Nanobody candidates against a Costars domain-containing protein

Target, Costars domain-containing protein: MNDDTVTHEISLLVTAMKRMADPQPDGTYKTTFIKIFKDEVLEQQLESLVGTMKAAKKRGIIDFQGQMLLQGAHDNVEVTLKKP
Starting nanobody, the first template: QVQLVESGGGLVQAGDSLRLSCAASGRTLSGYNAGWFRQALGKEREFVAVILASGDEIYYTDSVKGRFTISRDNAKNTVYLQMNSLKPEDTAVYYCARLVDSIVVGRNDPDGDNYWGQGTQVTVSS

Here is the predicted structure of the unmutated complex.
């Protein structure tokens, strides 16, 4: 994916996370990996969920603990949408 | 370029054991996470076992815990999967992977950086 496409898909991820996640007092949003992975709207919108999440983490837009999110083992790991 | 070749598959009966091997060439497995995934006919590829580069953290899917053991031998550039107490439900093509991505799902990862082997068939009859 090029940068314009990646930026657009990150915006879709952000929108979906604000929809599904619990807003926090500090302005962040928190959800779980499995909620993101199973979201049917994102599935239809994104070319690559993995690529979009990797880019969003690299850009500091989302964060999660640990070295990796492995579907099955890490379904309940919290994913945070950070403040701008 | 890395090439991963799985071996050790076959037809066995329920309760039997098999040991799968994954030999890497072209590039080292040392320093990378590695794993075994499987795909049954008509299903999506699912994670079976993952061993981190350090060797200190190992993950298993729930259905194989206590029966399967993943290990690595960096000197031989090889990853193993010891499969004990096999069940018909374990029937699948088993794939070895060198894992670069911090987010790992089954198939359909067009922007992923992981390397996959060609697979070895394991068939467990009842």
């Amino acid at each position: 994916m090029n940068d314009d496409t990646v930026t657009h898909e990150i915006s879709l991820l952000v929108t979906a996370m604000k929809r599904m996640a619990d807003p926090q007092p500090d302005g962040t949003y928190k959800t779980t990996f499995i909620k993101i992975f199973k979201d049917e709207v994102l599935e239809q919108q994104l070319e690559s969920l993995v690529g979009t999440m990797k880019a969003a983490k690299k850009r500091g837009i989302i964060d999660f603990q640990g070295q990796m999110l492995l579907q099955g083992a890490h379904d309940n790991v919290e994913v945070t949408l950070k403040k701008p | 370029q890395v090439q991963l070749v799985e071996s050790g598959g076959g037809l066995v009966q329920a309760g039997d054991s098999l040991r799968l091997s994954c030999a890497a060439s072209g590039r080292t497995l040392s320093g990378y996470n590695a794993g075994w995934f499987r795909q049954a006919l008509g299903k999506e590829r699912e994670f079976v076992a993952v061993i981190l580069a350090s060797g200190d953290e190992i993950y298993y899917t729930d259905s194989v815990k206590g029966r399967f053991t993943i290990s690595r031998d960096n000197a031989k550039n090889t990853v193993y999967l010891q499969m004990n107490s096999l069940k018909p439900e374990d029937t699948a093509v088993y794939y070895c992977a060198r894992l670069v991505d911090s987010i790992v799902v089954g198939r359909n990862d067009p922007d992923g950086d992981n390397y996959w082997g060609q697979g070895t068939q394991v068939t467990v009859s009842s």

Structures and changes in binding alike were computed here, never measured, so every outcome below is a prediction.

1. The first candidate carried S102N/V104I/D109I/D111S, all in CDR3 of the starting design. With these mutations in place, predicted binding to the target was weaker than for the template. In the template, S102 paired backbone to backbone with target L69, and V104 did the same with target L69 and Q71 while resting against L70. D109 lay against target V50, and D111 against M1 and S48. The candidate's modelled pose was too uncertain to show what replaced these contacts, so the drop could not be assigned to any one mutation. The starting design remained the template.

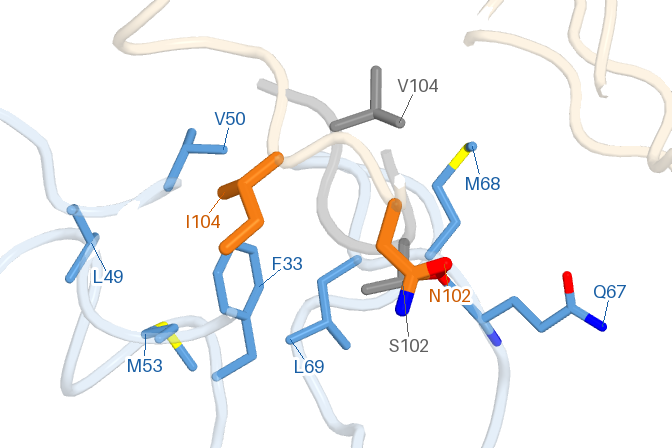
Close-up of S102N and V104I, with the old side chains in gray, the new ones in orange and target residues, among them V50, M53 and L69, in blue. Throughout, dashed lines are the polar contacts of just the one model drawn; the discussion ignores those that don't recur across predictions.

2. The next candidate combined Y59L in CDR2 with S102W/V105I/G106L in CDR3. Provided all four were present, the binder's hold on the target was predicted to tighten greatly. Y59 had packed against target L70 and H74; L59 touched L70, A73 and H74 only lightly. W102 kept the backbone pairing with target L69 and spread over M53, K54, K57, F64 and L69. I105 reached target F33 and L49 as well as the F37 and V50 already met by V105. L106 kept the backbone hydrogen bond to target Q71 and added side-chain contact there. The unchanged R107 gained a side-chain hydrogen bond to the backbone of F37, while I103 lost F64 and D109 lost V50. Isoleucine's extra carbon probably suited the hydrophobic patch around position 105, though the gain belonged to the group. All four mutations were carried into the new template.

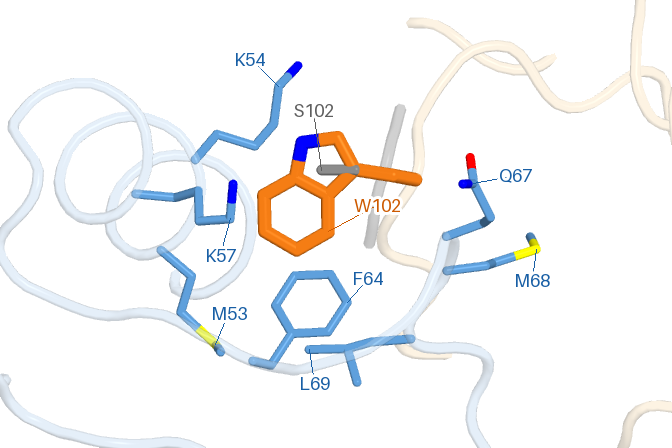
Close-up of S102W beside target residues M53, K54, K57, F64 and L69.

3. I105M/L106Y changed two neighbouring CDR3 residues. In this model, the pair appeared to leave the binder far worse at binding the target. The template's I105 sat among target F33, F37, L49 and V50, and L106 held Q71 through its backbone and side chain. No dependable pose emerged for M105 or Y106. Methionine is longer and more flexible than isoleucine, which may have made it a poorer fit among those hydrophobic residues, but the pair did not show which change cost more. The template kept I105 and L106.

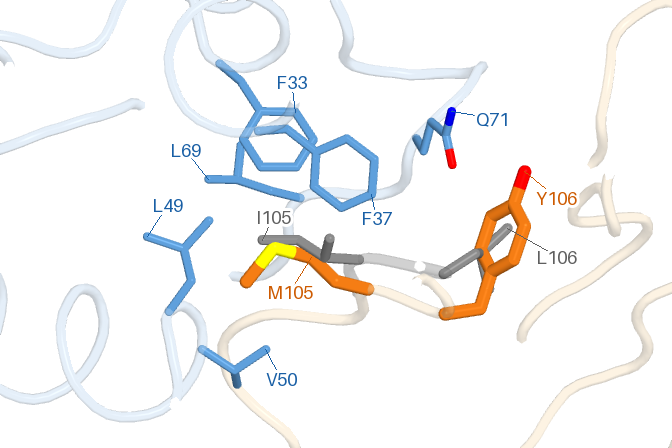
Close-up of I105M and L106Y with target residues F33, F37, L49, V50 and Q71.

4. L52Y in CDR2 was joined with D109W in CDR3. With both mutations in place, binding to the target was predicted to be stronger than for the template. L52 had only grazed target M68, whereas Y52 lay against both Q67 and M68. Position 109 had no steady target contact before or after the change. R107, itself unchanged, gained packing on target K38, a side-chain hydrogen bond to the K38 backbone and a backbone hydrogen bond to Q71. The larger aromatic side chain at 52 probably helped by covering more of the target, but W109 was not tested apart from it. Y52 and W109 both entered the template.

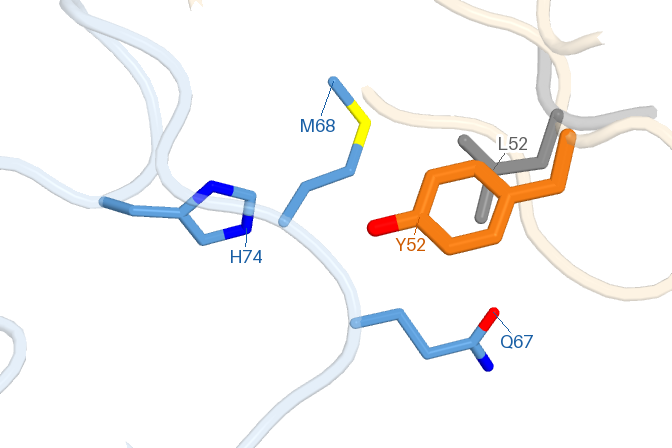
Close-up of L52Y near target residues Q67, M68 and H74.

5. This candidate held N33F in CDR1, L59F in CDR2 and N108F/G112T in CDR3. Provided the four were present, the binder's hold on the target was predicted to loosen greatly. In the template, N33 made slight contact with target M68, L59 lightly met L70, A73 and H74, N108 packed on E43, and G112 came close to S48 and V50. The new contacts could not be read with any confidence. Three of the four mutations brought in a bulky phenylalanine, and that added size may have been hard to fit, although no single change could be blamed. The template was unchanged.

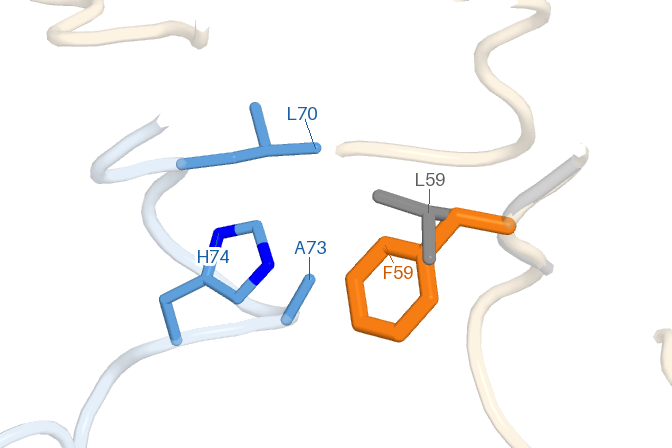
Close-up of L59F, the candidate laid onto the earlier design's pose, with target residues L70, A73 and H74.

6. L59Y in CDR2 came with L106M/N108G/D113N in CDR3. In this model, the set appeared to leave the binder far worse at binding the target. The template's L59 made light contact with target L70, A73 and H74; L106 held Q71, N108 lay on E43, and D113 formed a salt bridge with K54. The candidate's own interface was not resolved reliably. Asparagine carries no charge, so N113 could not have kept the salt bridge with K54, a likely part of the loss. The other three mutations remained possible contributors, and none was carried forward.

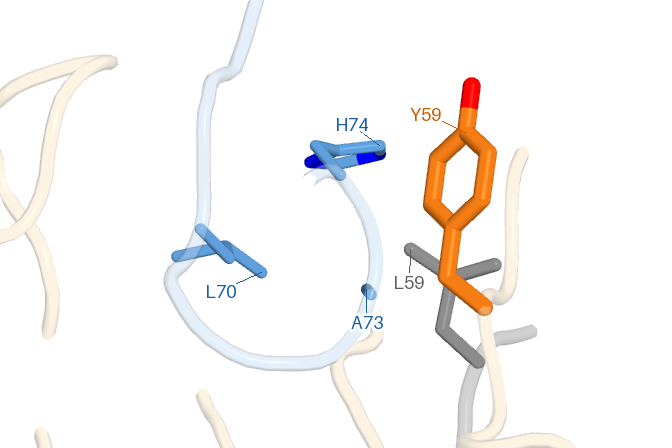
Close-up of L59Y with target residues L70, A73 and H74.

7. Here L59Q in CDR2 was paired with L106D in CDR3. With the two mutations in place, binding to the target was predicted to be far weaker than for the template. L59 had lain loosely beside target L70, A73 and H74, and L106 had combined a backbone hydrogen bond to Q71 with side-chain packing on it. The model offered no trustworthy view of Q59 or D106. Both mutations replaced a hydrophobic side chain with a polar one, which may have suited these sites poorly. Their separate effects stayed unknown, and the template kept both leucines.

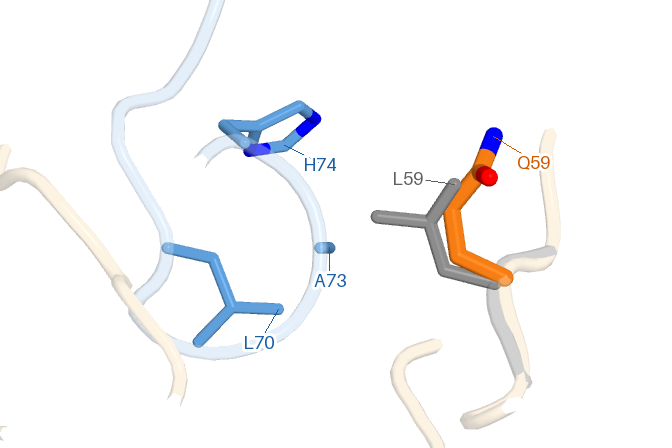
Close-up of L59Q, the candidate laid onto the earlier design's pose, with target residues L70, A73 and H74.

8. L59Y was then made alone, restoring the starting design's CDR2 residue in the newer template. Provided Y59 was present, the binder's hold on the target was predicted to loosen. L59 made only light contact with target L70, A73 and H74, while Y59 packed more firmly on A73 and H74 but no longer met L70. The contacts did not clearly explain the result, since the losing side chain seemed the more engaged of the two. As a single mutation, however, it did isolate a predicted preference for leucine over tyrosine in this setting. L59 stayed.

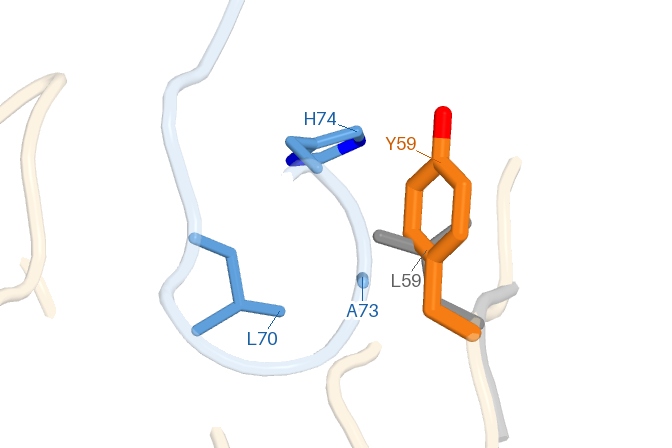
Close-up of L59Y against target residues A73 and H74, with L70 nearby.

9. Y52L in CDR2 was combined with L106I in CDR3. In this model, the pair appeared to leave the binder far worse at binding the target. Y52 had packed on target Q67 and M68; L52 made only faint contact with them. I106 kept both the backbone hydrogen bond to Q71 and the packing on it. R107 lost its packing on K38, its side-chain hydrogen bond to the K38 backbone and its own backbone hydrogen bond to Q71. Leucine's smaller, non-aromatic side chain probably covered Q67 and M68 less well, but a cost from I106 could not be excluded. The template retained Y52 and L106.

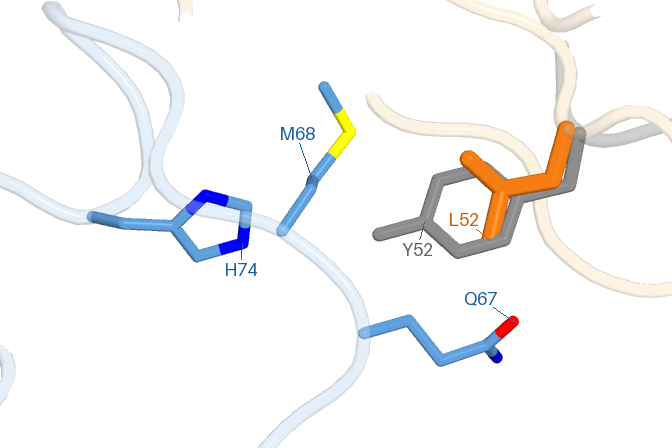
Close-up of Y52L near target residues Q67, M68 and H74.

10. D101G/V104T altered two CDR3 positions. With both mutations in place, binding to the target was predicted to be far weaker than for the template. D101 had packed on target K54 and formed a salt bridge with it. V104 had paired through its backbone with L69 and Q71 and rested on L70. The replacements could not be placed confidently. Glycine has no side chain with which to form that salt bridge, a probable reason for some of the loss; the share due to T104 was not separable. D101 and V104 were retained.

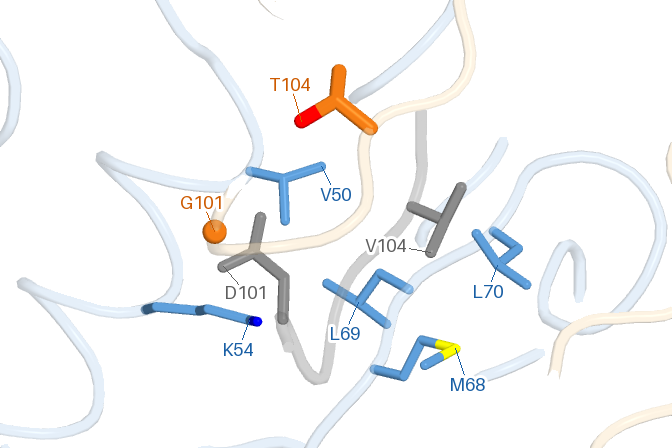
Close-up of D101G and V104T with target residues K54, L69 and L70.

11. W102Q changed one CDR3 residue. Provided Q102 was present, the binder's hold on the target was predicted to tighten. W102 had covered target M53, K54, K57, F64 and L69. Q102 gave up that side-chain packing but kept the backbone pairing with L69. Around it, N33 came to pack on target M68, D101 on V50 and I103 on F64, while Y52 lost M68. The smaller glutamine may have left its neighbours more room to settle against the target. Q102 joined the template.

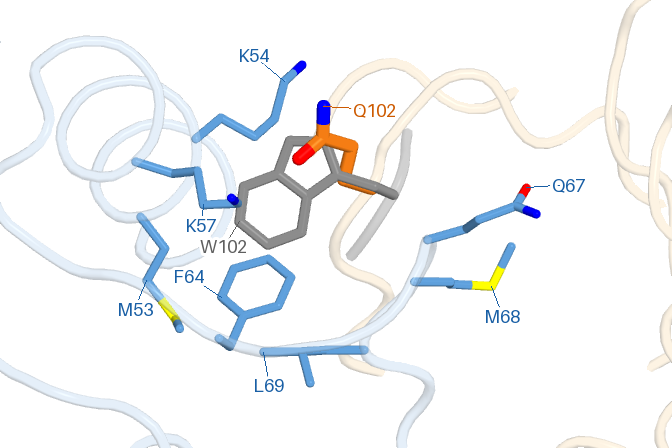
Close-up of W102Q with target residues M53, K54, K57, F64 and L69.

12. L106F was another single CDR3 mutation. In this model, it appeared to leave the binder far worse at binding the target. L106 and F106 shared the same listed contacts: a backbone hydrogen bond to target Q71 and packing on that residue. The visible difference was next door, where R107 lost its salt bridge with target E40. Phenylalanine's bulkier ring may have disturbed that neighbour, though the contacts did not fully account for so large a drop. L106 was kept.

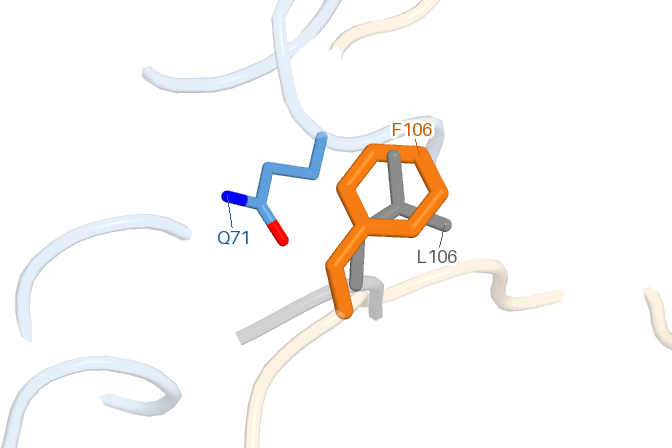
Close-up of L106F beside target residue Q71.

13. N33D in CDR1 was joined with I103L/L106I/D113P in CDR3. With the four mutations in place, binding to the target was predicted to be far weaker than for the template. N33 had packed on target M68, and I103 among F33, V50, M53, K54, F64 and L69. L106 had held Q71, and D113 had formed a salt bridge with K54. No firm structure was available for the new residues. Proline has no charge to offer K54, so losing that salt bridge probably contributed, but the four effects were not separated. The template did not change.

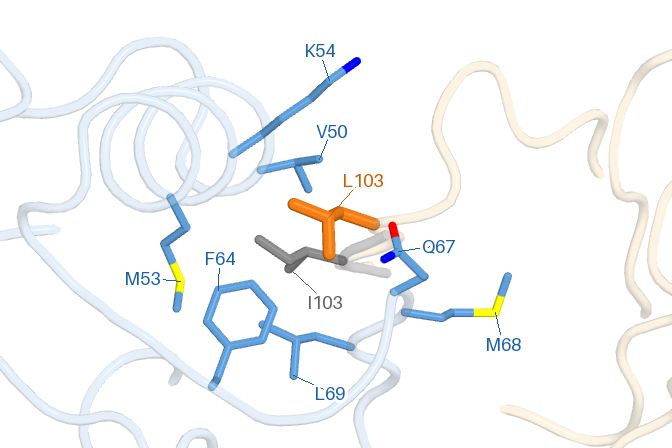
Close-up of I103L with target residues V50, M53, K54, F64 and L69.

14. D111H was made alone in CDR3. Provided H111 was present, the binder's hold on the target was predicted to loosen. D111 had packed on target S48 and V50, with hydrogen bonds to S48 and, through its side chain, to the backbone of L49 and V50. H111 found no steady partner. R107 also lost its contacts with K38 and its salt bridge with E40, while L99 gained packing on M68. The loss of D111's hydrogen bonds was the likeliest reason for the decline. D111 remained.

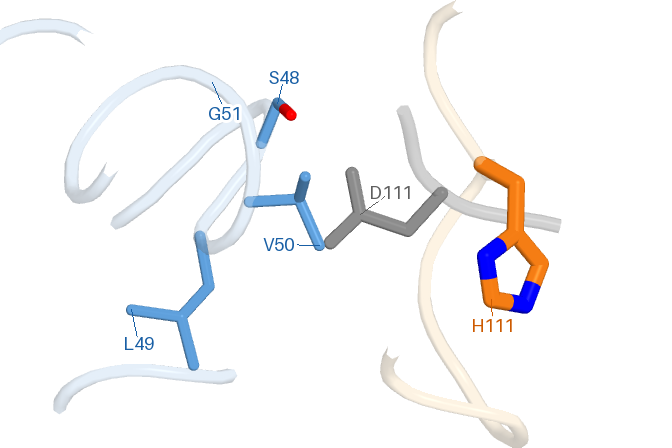
Close-up of D111H with target residues S48, L49 and V50.

15. D111M/D113R changed two acidic CDR3 residues together. In this model, the pair appeared to leave the binder worse at binding the target. M111 kept none of D111's steady contacts with target S48, L49 and V50. At 113, a salt bridge with K54 gave way to arginine, which placed one positive charge near another. D101 stopped packing on K54, and R107 exchanged its K38 contacts for packing on E43. Repulsion between R113 and K54 probably contributed, alongside whatever M111 cost. Both aspartates stayed in the template.

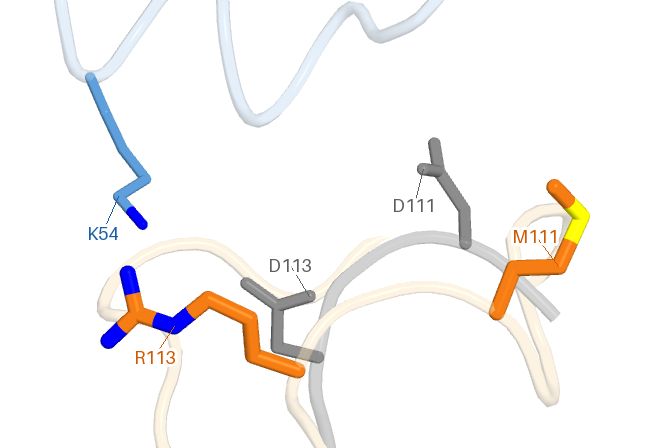
Close-up of D111M and D113R near target residue K54, with the old binder laid onto the new pose.

16. I103Y was a single CDR3 mutation. With Y103 in place, binding to the target was predicted to be far weaker than for the template. I103 had packed among target F33, V50, M53, K54, F64 and L69, mostly hydrophobic neighbours. The pose for Y103 was too unsure to interpret. Tyrosine is larger and carries a polar hydroxyl, so it probably fitted that setting poorly. I103 was retained.

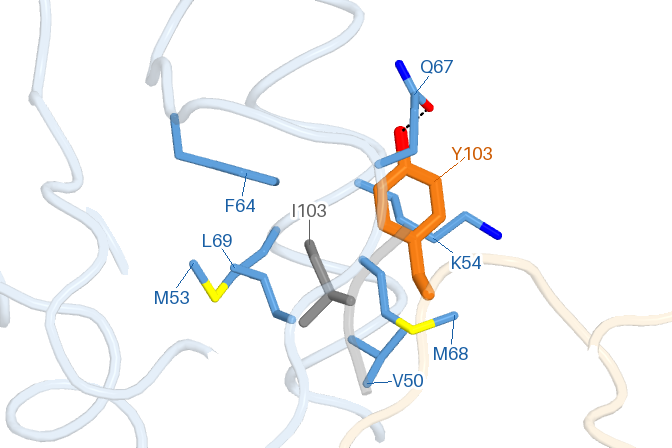
Close-up of I103Y with target residues V50, M53, K54, F64 and L69.

The best candidate overall was therefore the template formed by W102Q. Relative to the starting design it carried L52Y/Y59L/S102Q/V105I/G106L/D109W, and its predicted binding was far stronger.

Final nanobody: QVQLVESGGGLVQAGDSLRLSCAASGRTLSGYNAGWFRQALGKEREFVAVIYASGDEILYTDSVKGRFTISRDNAKNTVYLQMNSLKPEDTAVYYCARLVDQIVILRNWPDGDNYWGQGTQVTVSS

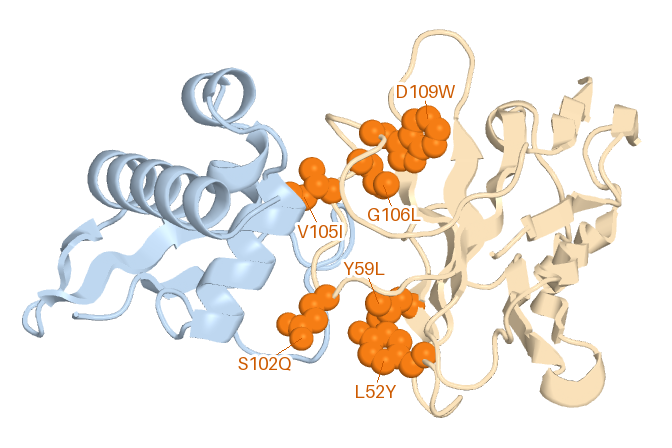
The whole final complex, with the target pale blue, the binder pale orange and the side chains that differ from the start shown as orange spheres.

What this target wants from a binder

The predictions favored a CDR3 that set compact hydrophobic side chains against the target's helices and ran its backbone along the loop at L69 to Q71. I103 and I105 supplied the hydrophobic core. Tyrosine at 103 failed alone, while leucine at 103 and methionine at 105 failed only in company. V104 was best left alone, though both of its replacements were tested in groups. At 106, leucine was favored: phenylalanine lost on its own, and the other substitutes for leucine lost in combinations.

Acidic side chains suited positions 101 and 113, where they faced target K54; every replacement there fell short, always alongside other mutations. D111 was favored for its hydrogen bonds around S48 to V50, with histidine the isolated failure. R107, never mutated, reached target E40 and E43 and the backbone of F37 and K38, so changes that disturb it deserve caution.

At 102, glutamine was predicted to serve better than tryptophan, a reminder that more contact need not mean stronger binding. Leucine at 59 was favored over tyrosine for reasons the contacts left unclear. Tyrosine at 52 looked useful beside Q67, but it was never separated from its companion mutations. W109 made no steady target contact, so its value remained open.